# Antibody Fv mutations against bacterial RuvA

Target, the bacterial DNA replication and repair protein RuvA (unprefixed residues): MLNIRAPHVWIVRVQGESMRDAGIYDGGVLIVDRSITARTGQIVLAYVDNQPLVKRLAKAPDDRWLLESAHPDYKTITPDQYGSIDVFGVVTWDLTKHVR

Starting Fv (heavy chain H:, light chain L:, each numbered sequentially): VH: QVQLVQSGGEVKKPGASVKVSCKASGYTFTKDGISWVRQAPGQGLEWMGWILPEFGLTNYEQKFQGRVTMTTDTSTGTAYMELRSLTSDDTAVYYCARKLLPTVDGPPNGGMDVWGQGTTVTVSS VL: DIQLTQSPDSLAVSLGERATINCKSSQSLSYGPGNINGLAWYQQKPGQPPKLLIYWASRRASGVPDRFSGSGSGTDFTLTISSLQAEDVAVYYCQQDYSLTYTFGGGTKVDIK

The two are predicted to dock like this:
Amino acid sequence: MLNIRAPHVWIVRVQGESMRDAGIYDGGVLIVDRSITARTGQIVLAYVDNQPLVKRLAKAPDDRWLLESAHPDYKTITPDQYGSIDVFGVVTWDLTKHVR
Amino acid sequence: QVQLVQSGGEVKKPGASVKVSCKASGYTFTKDGISWVRQAPGQGLEWMGWILPEFGLTNYEQKFQGRVTMTTDTSTGTAYMELRSLTSDDTAVYYCARKLLPTVDGPPNGGMDVWGQGTTVTVSS
Amino acid sequence: DIQLTQSPDSLAVSLGERATINCKSSQSLSYGPGNINGLAWYQQKPGQPPKLLIYWASRRASGVPDRFSGSGSGTDFTLTISSLQAEDVAVYYCQQDYSLTYTFGGGTKVDIK
Repeated sequence: MLNIRAPHVWIVRVQGESMRDAGIYDGGVLIVDRSITARTGQIVLAYVDNQPLVKRLAKAPDDRWLLESAHPDYKTITPDQYGSIDVFGVVTWDLTKHVR
Repeated sequence: QVQLVQSGGEVKKPGASVKVSCKASGYTFTKDGISWVRQAPGQGLEWMGWILPEFGLTNYEQKFQGRVTMTTDTSTGTAYMELRSLTSDDTAVYYCARKLLPTVDGPPNGGMDVWGQGTTVTVSS
Repeated sequence: DIQLTQSPDSLAVSLGERATINCKSSQSLSYGPGNINGLAWYQQKPGQPPKLLIYWASRRASGVPDRFSGSGSGTDFTLTISSLQAEDVAVYYCQQDYSLTYTFGGGTKVDIK
């Protein structure tokens, strides 16, 4: 159930296409829950080298996060490609309005 | 030029309801939120709640939950705030304000950047 | 719930002098690695709606004079008016932009001494 009253829930607007094939579209709205412990396979909002990104989490062999896109033109970000990562929260819903 | 223009002041009796309107112009109404903020005479600003018009999503401050309803009419670009079961403690100026919705990777968004002129609601016996 | 405490409640400052207003949050307002803080400042003159001055703790809103500046991070924030002008007589409010409940500080009244 969608619930935005909790203090750990955030709402952000999507810019970009990197998660298109996971159903997250440019101009959509994400519901982000900061109380959920992030796990492999979940879509997250994360700060990577202080830049906010929406990606799917996976684990590298050294137990650091891989950041997977859902778009053929976007490559997985590997641990060797970032200096810092802070998983802000787990995306629980995305909203896209198809009727104006 | 972005503007929010509110309905006129009202005098109400205890137990009544009030519905304040806030008409937006100069921007795409559905893309950002509308906050409602009130100010009792001689007092500070009190956030009441927020609505995202695109989806009709609302978030109300706990003390108003159950007494307030925030809605929009996207065809006219108008937001509404209805406060029910009024008491004298609800005497205040009621403001609407545009609350920019943060973007994942866009430029900084923040604050309530455009405010309506305010609507005085007086609740008296 | 995030509580914001402003200090002082009021101050009187001579024209051209520096005014300093503090806001303390009950919890950190830092986004992610600590570079973005969800804190805004507003000016409210008598009989007028509030006007946004500062967002993200330190970014001046469009049209706001250079004498207004914001600083701080985490839980402690400051609004500075470097050279007070007559038109700066107002009440100033901080407001957290960190959670969806957007609470305000209690306000600080600034007067000319």

All structures and effects on binding were computed, and none were tested experimentally.

## Trial 1: H:D105->E + L:Y31->V + L:G32->N

This variant's predicted grip on the target was tighter than before. In CDR-H3, H:D105 had only grazed Q15 and P52. The longer glutamate formed a salt bridge with K55, hydrogen-bonded to S18 and the backbones of P52 and V54, and lay against L53.

In CDR-L1, L:V31 kept the tyrosine's contact with W10 and added Y47 and F88, an aromatic patch suited to a nonpolar side chain. L:N32 met Y47 and hydrogen-bonded to N50, where glycine had offered little. Any of these could have helped, and all three mutations entered the parent sequence.

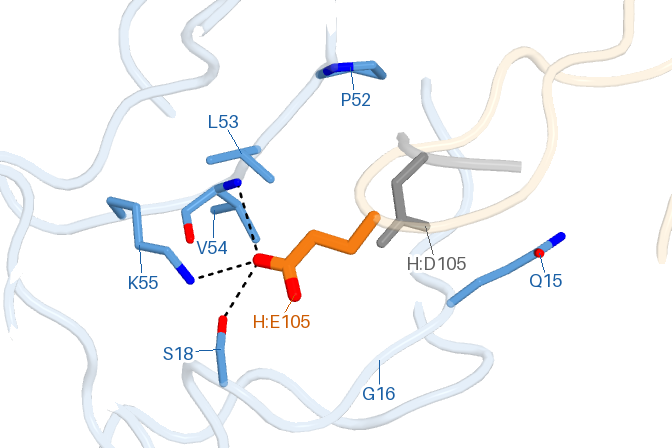
H:D105->E near target Q15, S18, P52, V54 and K55, with the old side chain gray, the new one orange and target residues blue. Throughout, dashed lines are the polar contacts of just the one model drawn; the text follows the consensus of the predictions, so the two can differ.

## Trial 2: H:F55->N + L:S30->R + L:I36->L

In this model, these mutations appeared to leave the binder far worse at binding. The ring of H:F55, in CDR-H2, had rested against V29, L95, T96 and K97. The small, polar asparagine only brushed L95 and K97, and neighboring H:E54 lost its backbone hydrogen bond to K97.

L:R30 found no stable partner, where serine had skimmed R34, and L:L36 preserved the contact with Y47. Lost hydrophobic packing at H:55 seemed the likeliest cause, though it was not isolated. The parent sequence was kept.

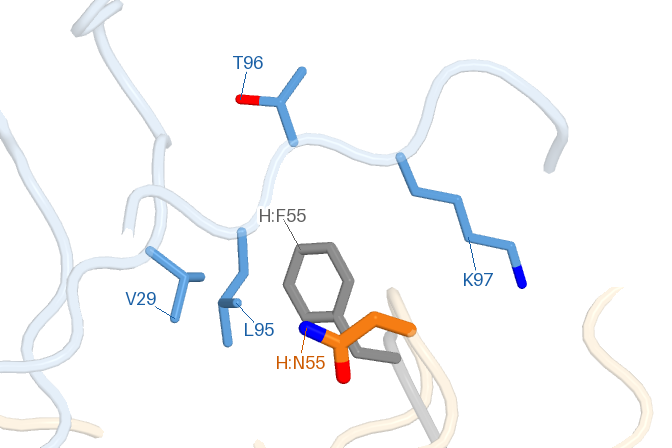
H:F55->N with target V29, L95, T96 and K97.

## Trial 3: H:E54->D

Predicted affinity for H:E54->D stayed about the same. The shorter acid retained the salt bridge with R13 and the backbone hydrogen bond to K97, while giving up packing against K97. Either side-chain length apparently served to pair with the arginine. The mutation was not adopted.

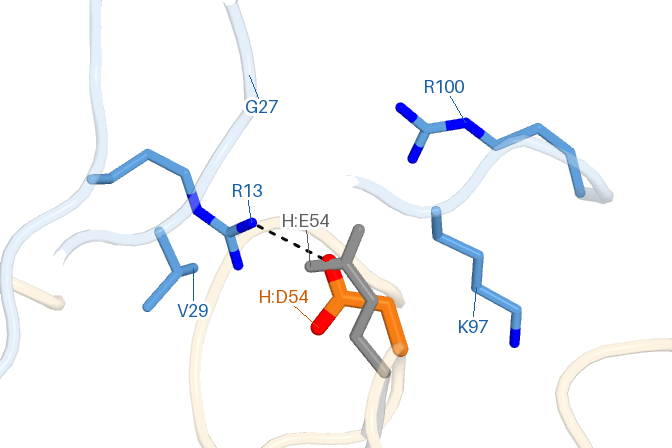
H:E54->D with target R13, V29, K97 and R100.

## Trial 4: H:G106->Y

My reading of the prediction was that H:G106->Y weakened binding. The CDR-H3 glycine had lightly touched Q15, and tyrosine made only glancing contact with P52. Nearby, H:P102 lost W10, H:V104 lost its backbone hydrogen bond with Q15, and H:E105 lost its bond to S18, although CDR-L1 gained some contacts. Glycine may have allowed a loop shape that a bulky residue disturbed, and it stayed in the parent sequence.

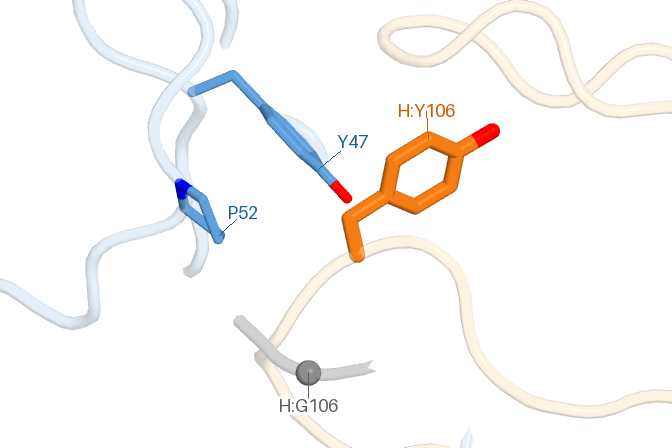
H:G106->Y with target Y47 and P52, the old binder laid onto the new pose.

## Trial 5: H:P102->A + H:T103->A + H:G106->L

The modeled grip of this variant was much looser than before. H:A102 kept the backbone hydrogen bond with R13 but lacked proline's packing against W10 and V12. H:A103 gave up threonine's close contact with Q15, and H:L106 only skimmed Q15 and P52.

As in trial 4, the bonds from H:V104 to Q15 and H:E105 to S18 disappeared. Trimming side chains and replacing the glycine could both have hurt. None of the mutations was kept.

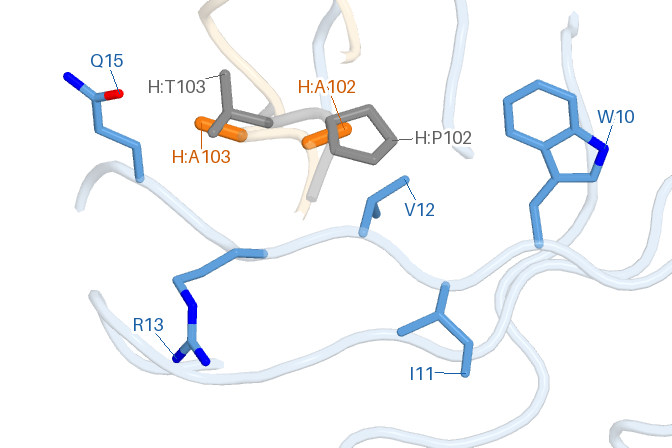
H:P102->A + H:T103->A with target W10, I11, V12, R13 and Q15.

## Trial 6: L:P33->R

In this model, L:P33->R appeared to make the Fv a better binder. The CDR-L1 proline had scarcely reached D86, whereas arginine hydrogen-bonded to the backbone of I85. Adjacent L:N32 gained a backbone hydrogen bond to D86, though L:V31 lost W10. A long, positive hydrogen-bond donor plausibly suited this acidic strand, even without a salt bridge. The mutation joined the parent sequence.

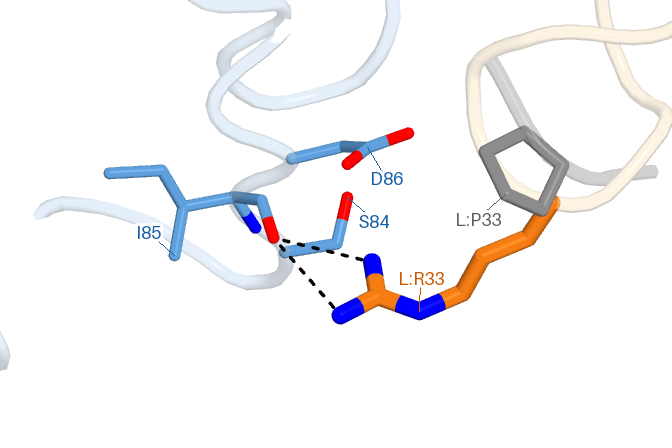
L:P33->R with target S84, I85 and D86.

## Trial 7: H:F55->Y + H:L101->F + L:L100->Y

Predicted affinity for this variant went down sharply. H:Y55 held on to V29 and L95 and hydrogen-bonded to the L95 backbone, but lost T96 and K97. H:F101 contacted I11 and R13, as leucine had. In CDR-L3, L:Y100 left leucine's partners I4 and I11 for R5, A6 and P7.

CDR-H3 also lost packing against V12, L53 and V54. The larger rings may have fitted poorly around I11, but no single mutation could be blamed. The parent sequence stood.

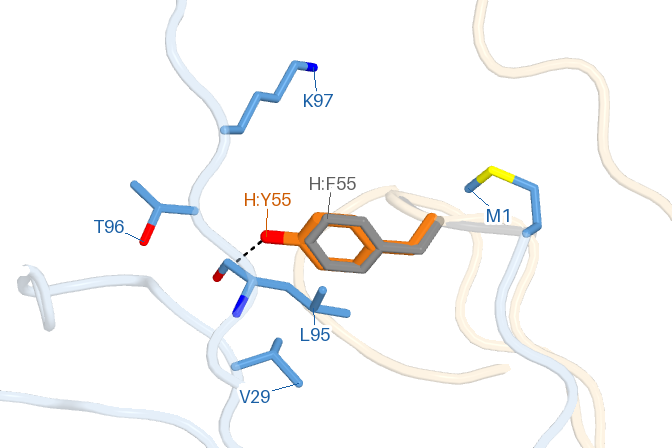
H:F55->Y with target V29, L95, T96 and K97.

## Trial 8: H:L101->Y + H:V104->T + H:E105->I

From the model, my guess was that these CDR-H3 mutations weakened binding. H:Y101 retained I11 but lost R13. H:T104 still hydrogen-bonded to the backbones of R13 and Q15 and touched V14 and V54, but lost valine's contacts with V12, L45, P52 and L53. Its hydroxyl was probably a poor match for that hydrophobic pocket.

H:I105 lay against Q15 and made none of glutamate's polar interactions, including the K55 salt bridge. The set was discarded.

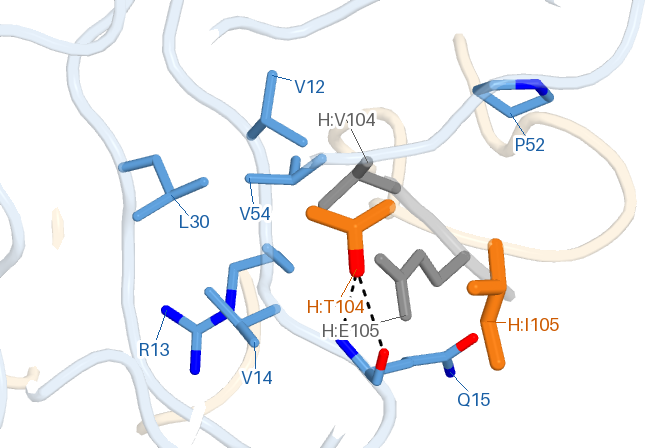
H:V104->T + H:E105->I with target V12, R13, V14, Q15, P52 and V54.

## Trial 9: H:F55->Y + H:L57->G + L:W56->M

This variant's computed grip was about as tight as before. H:Y55 made the same contacts as in trial 7. H:G57 largely gave up leucine's contact with L2, and L:M56, in CDR-L2, lost tryptophan's contact with W10.

Those contacts seemed dispensable and tyrosine tolerable at H:55, unless the effects offset one another. That shifted suspicion for trial 7 toward H:L101->F or L:L100->Y. The parent sequence was unchanged.

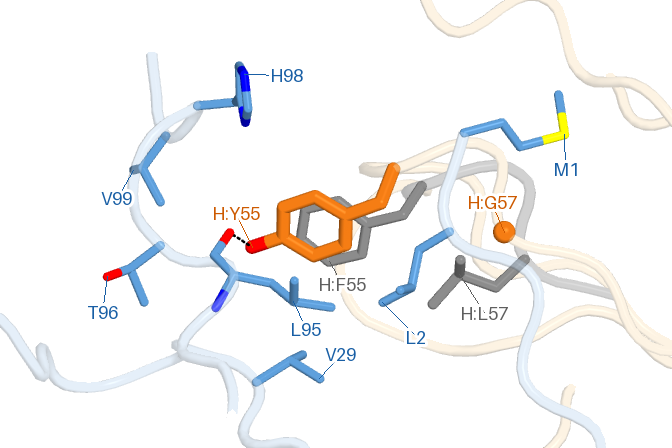
H:F55->Y + H:L57->G with target M1, L2, V29, L95 and T96.

## Trial 10: H:P102->F + H:T103->I + L:I36->R

In this model, the three mutations appeared to improve binding. H:F102 kept V12 and the backbone bond with R13, and exchanged W10 for P52, a good nonpolar partner for a ring. H:I103 lay along R13, where threonine had met Q15. In CDR-L1, L:R36 replaced isoleucine's packing against Y47 with a hydrogen bond to it.

L:V31 regained W10, while H:E105 lost its bonds to S18 and P52 and gained a backbone bond to Q15. Credit could not be divided, and all three mutations were carried forward.

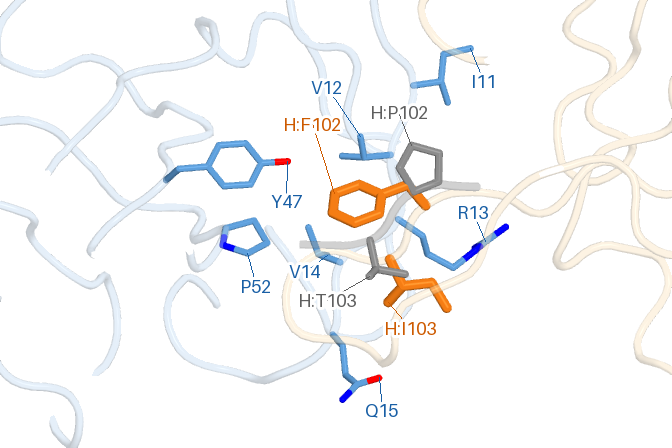
H:P102->F + H:T103->I with target V12, R13, Q15, Y47 and P52.

## Trial 11: H:T58->I

Predicted affinity for H:T58->I was essentially unchanged. This CDR-H2 threonine had grazed I4 and R5, and isoleucine merely grazed I4. The side chain probably sat too far out for extra hydrophobicity to matter. Threonine was retained.

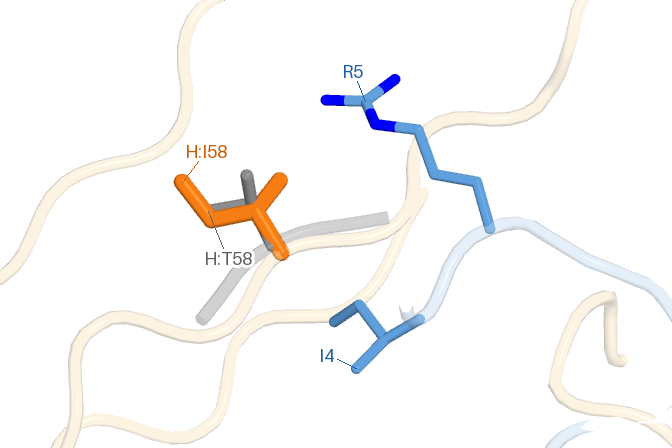
H:T58->I with target I4 and R5.

## Trial 12: H:F55->D

I took the prediction to mean that H:F55->D greatly weakened binding. Aspartate lost the ring's packing against V29, L95, T96 and K97, leaving only faint contact with V29 and L95. This single mutation supported the reading of trial 2: the patch seemed to need a large nonpolar surface, which phenylalanine and tyrosine supplied and small polar residues did not. H:F55 stayed.

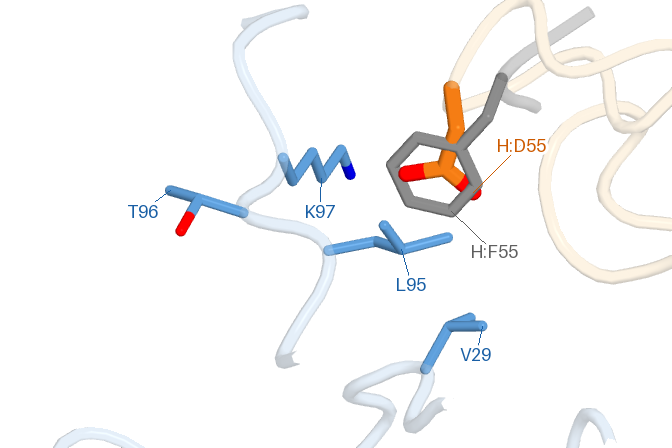
H:F55->D with target V29, L95, T96 and K97.

## Trial 13: H:F102->L

The H:F102->L variant's predicted grip was looser than its parent's. Leucine kept V12 and the backbone bond with R13, but touched W10 instead of P52, much as proline had. Hydrophobicity alone was apparently not enough, and the ring's reach to P52 may have contributed in trial 10. Phenylalanine was kept.

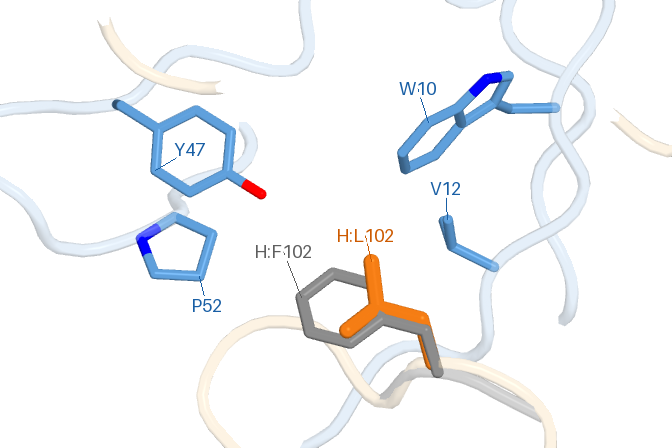
H:F102->L with target W10, V12, Y47 and P52.

## Trial 14: H:T58->F + H:E105->N + L:R33->E

In this model, the combination appeared to leave the binder worse at binding. H:F58 went well beyond threonine's light touch, packing against M1, L2 and N3 and forming backbone hydrogen bonds with L2 and I4. H:N105 still hydrogen-bonded to Q15 but lost L53.

L:E33 lost arginine's bond to I85 and its close contact with D86, and placed a negative charge near that aspartate. These losses may have outweighed the new contacts at the target's N-terminus. The parent sequence was retained.

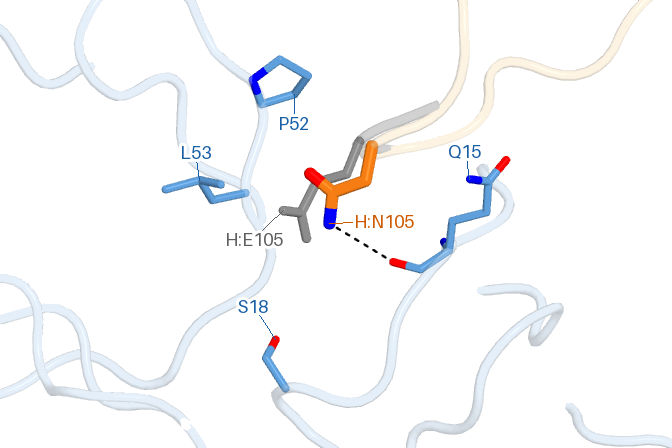
H:E105->N with target Q15, S18, P52 and L53.

## Trial 15: H:G33->F

Predicted affinity for H:G33->F went up. The CDR-H1 glycine had made no lasting contact, and phenylalanine only brushed I11, too little to explain the gain. The effect may have been indirect: H:K31 gained packing against R13, H:W50 against I4 and H:I103 against Q15, although H:F55 lost T96 and H:V104 lost its backbone bond with Q15. The mutation was kept.

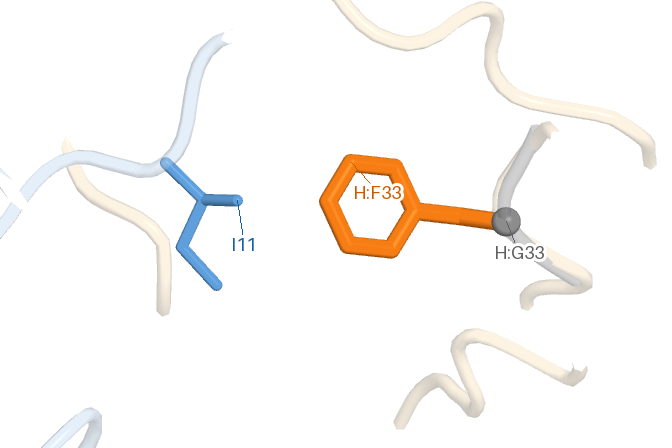
H:G33->F with target I11.

## The best design and the target's preferences

The best design carried H:G33->F + H:P102->F + H:T103->I + H:D105->E + L:Y31->V + L:G32->N + L:P33->R + L:I36->R. Its predicted binding was far better than at the start, with a confidently modeled interface.

Final sequence: VH: QVQLVQSGGEVKKPGASVKVSCKASGYTFTKDFISWVRQAPGQGLEWMGWILPEFGLTNYEQKFQGRVTMTTDTSTGTAYMELRSLTSDDTAVYYCARKLLFIVEGPPNGGMDVWGQGTTVTVSS VL: DIQLTQSPDSLAVSLGERATINCKSSQSLSVNRGNRNGLAWYQQKPGQPPKLLIYWASRRASGVPDRFSGSGSGTDFTLTISSLQAEDVAVYYCQQDYSLTYTFGGGTKVDIK

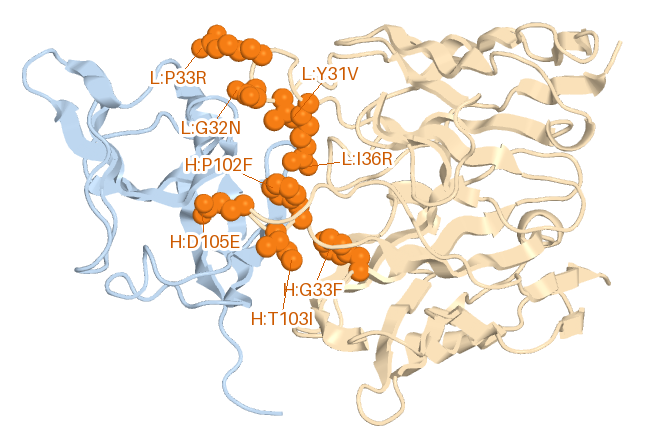
The final complex, with the target pale blue, the binder pale orange and side chains that differ from the start as orange spheres.

The predictions favored a CDR-H3 paired with the target's backbone at R13 through H:102 and H:104. Phenylalanine at H:102 covered V12 and P52, and valine at H:104 occupied the pocket of V12, L45, P52, L53 and V54. Glutamate at H:105 featured in the better designs, though its early K55 salt bridge did not persist. In CDR-H2, the models favored an aromatic ring at H:55 against V29 and L95, and accepted either acid at H:54 opposite R13. Phenylalanine also outperformed glycine at H:33.

In CDR-L1, the clearest predicted preference was arginine at L:33, beside I85 and D86. Valine at L:31 against the aromatic patch, and hydrogen-bonding residues at L:32 and L:36 facing N50 and Y47, were supported only in combination.

The predictions argued against small polar residues at H:55, leucine in place of H:F102, and bulk at H:106. With less certainty, since they were tried only in groups, they also disfavored threonine at H:104, an acid at L:33, and aromatic replacements for the leucines at H:101 and L:100 beside I11.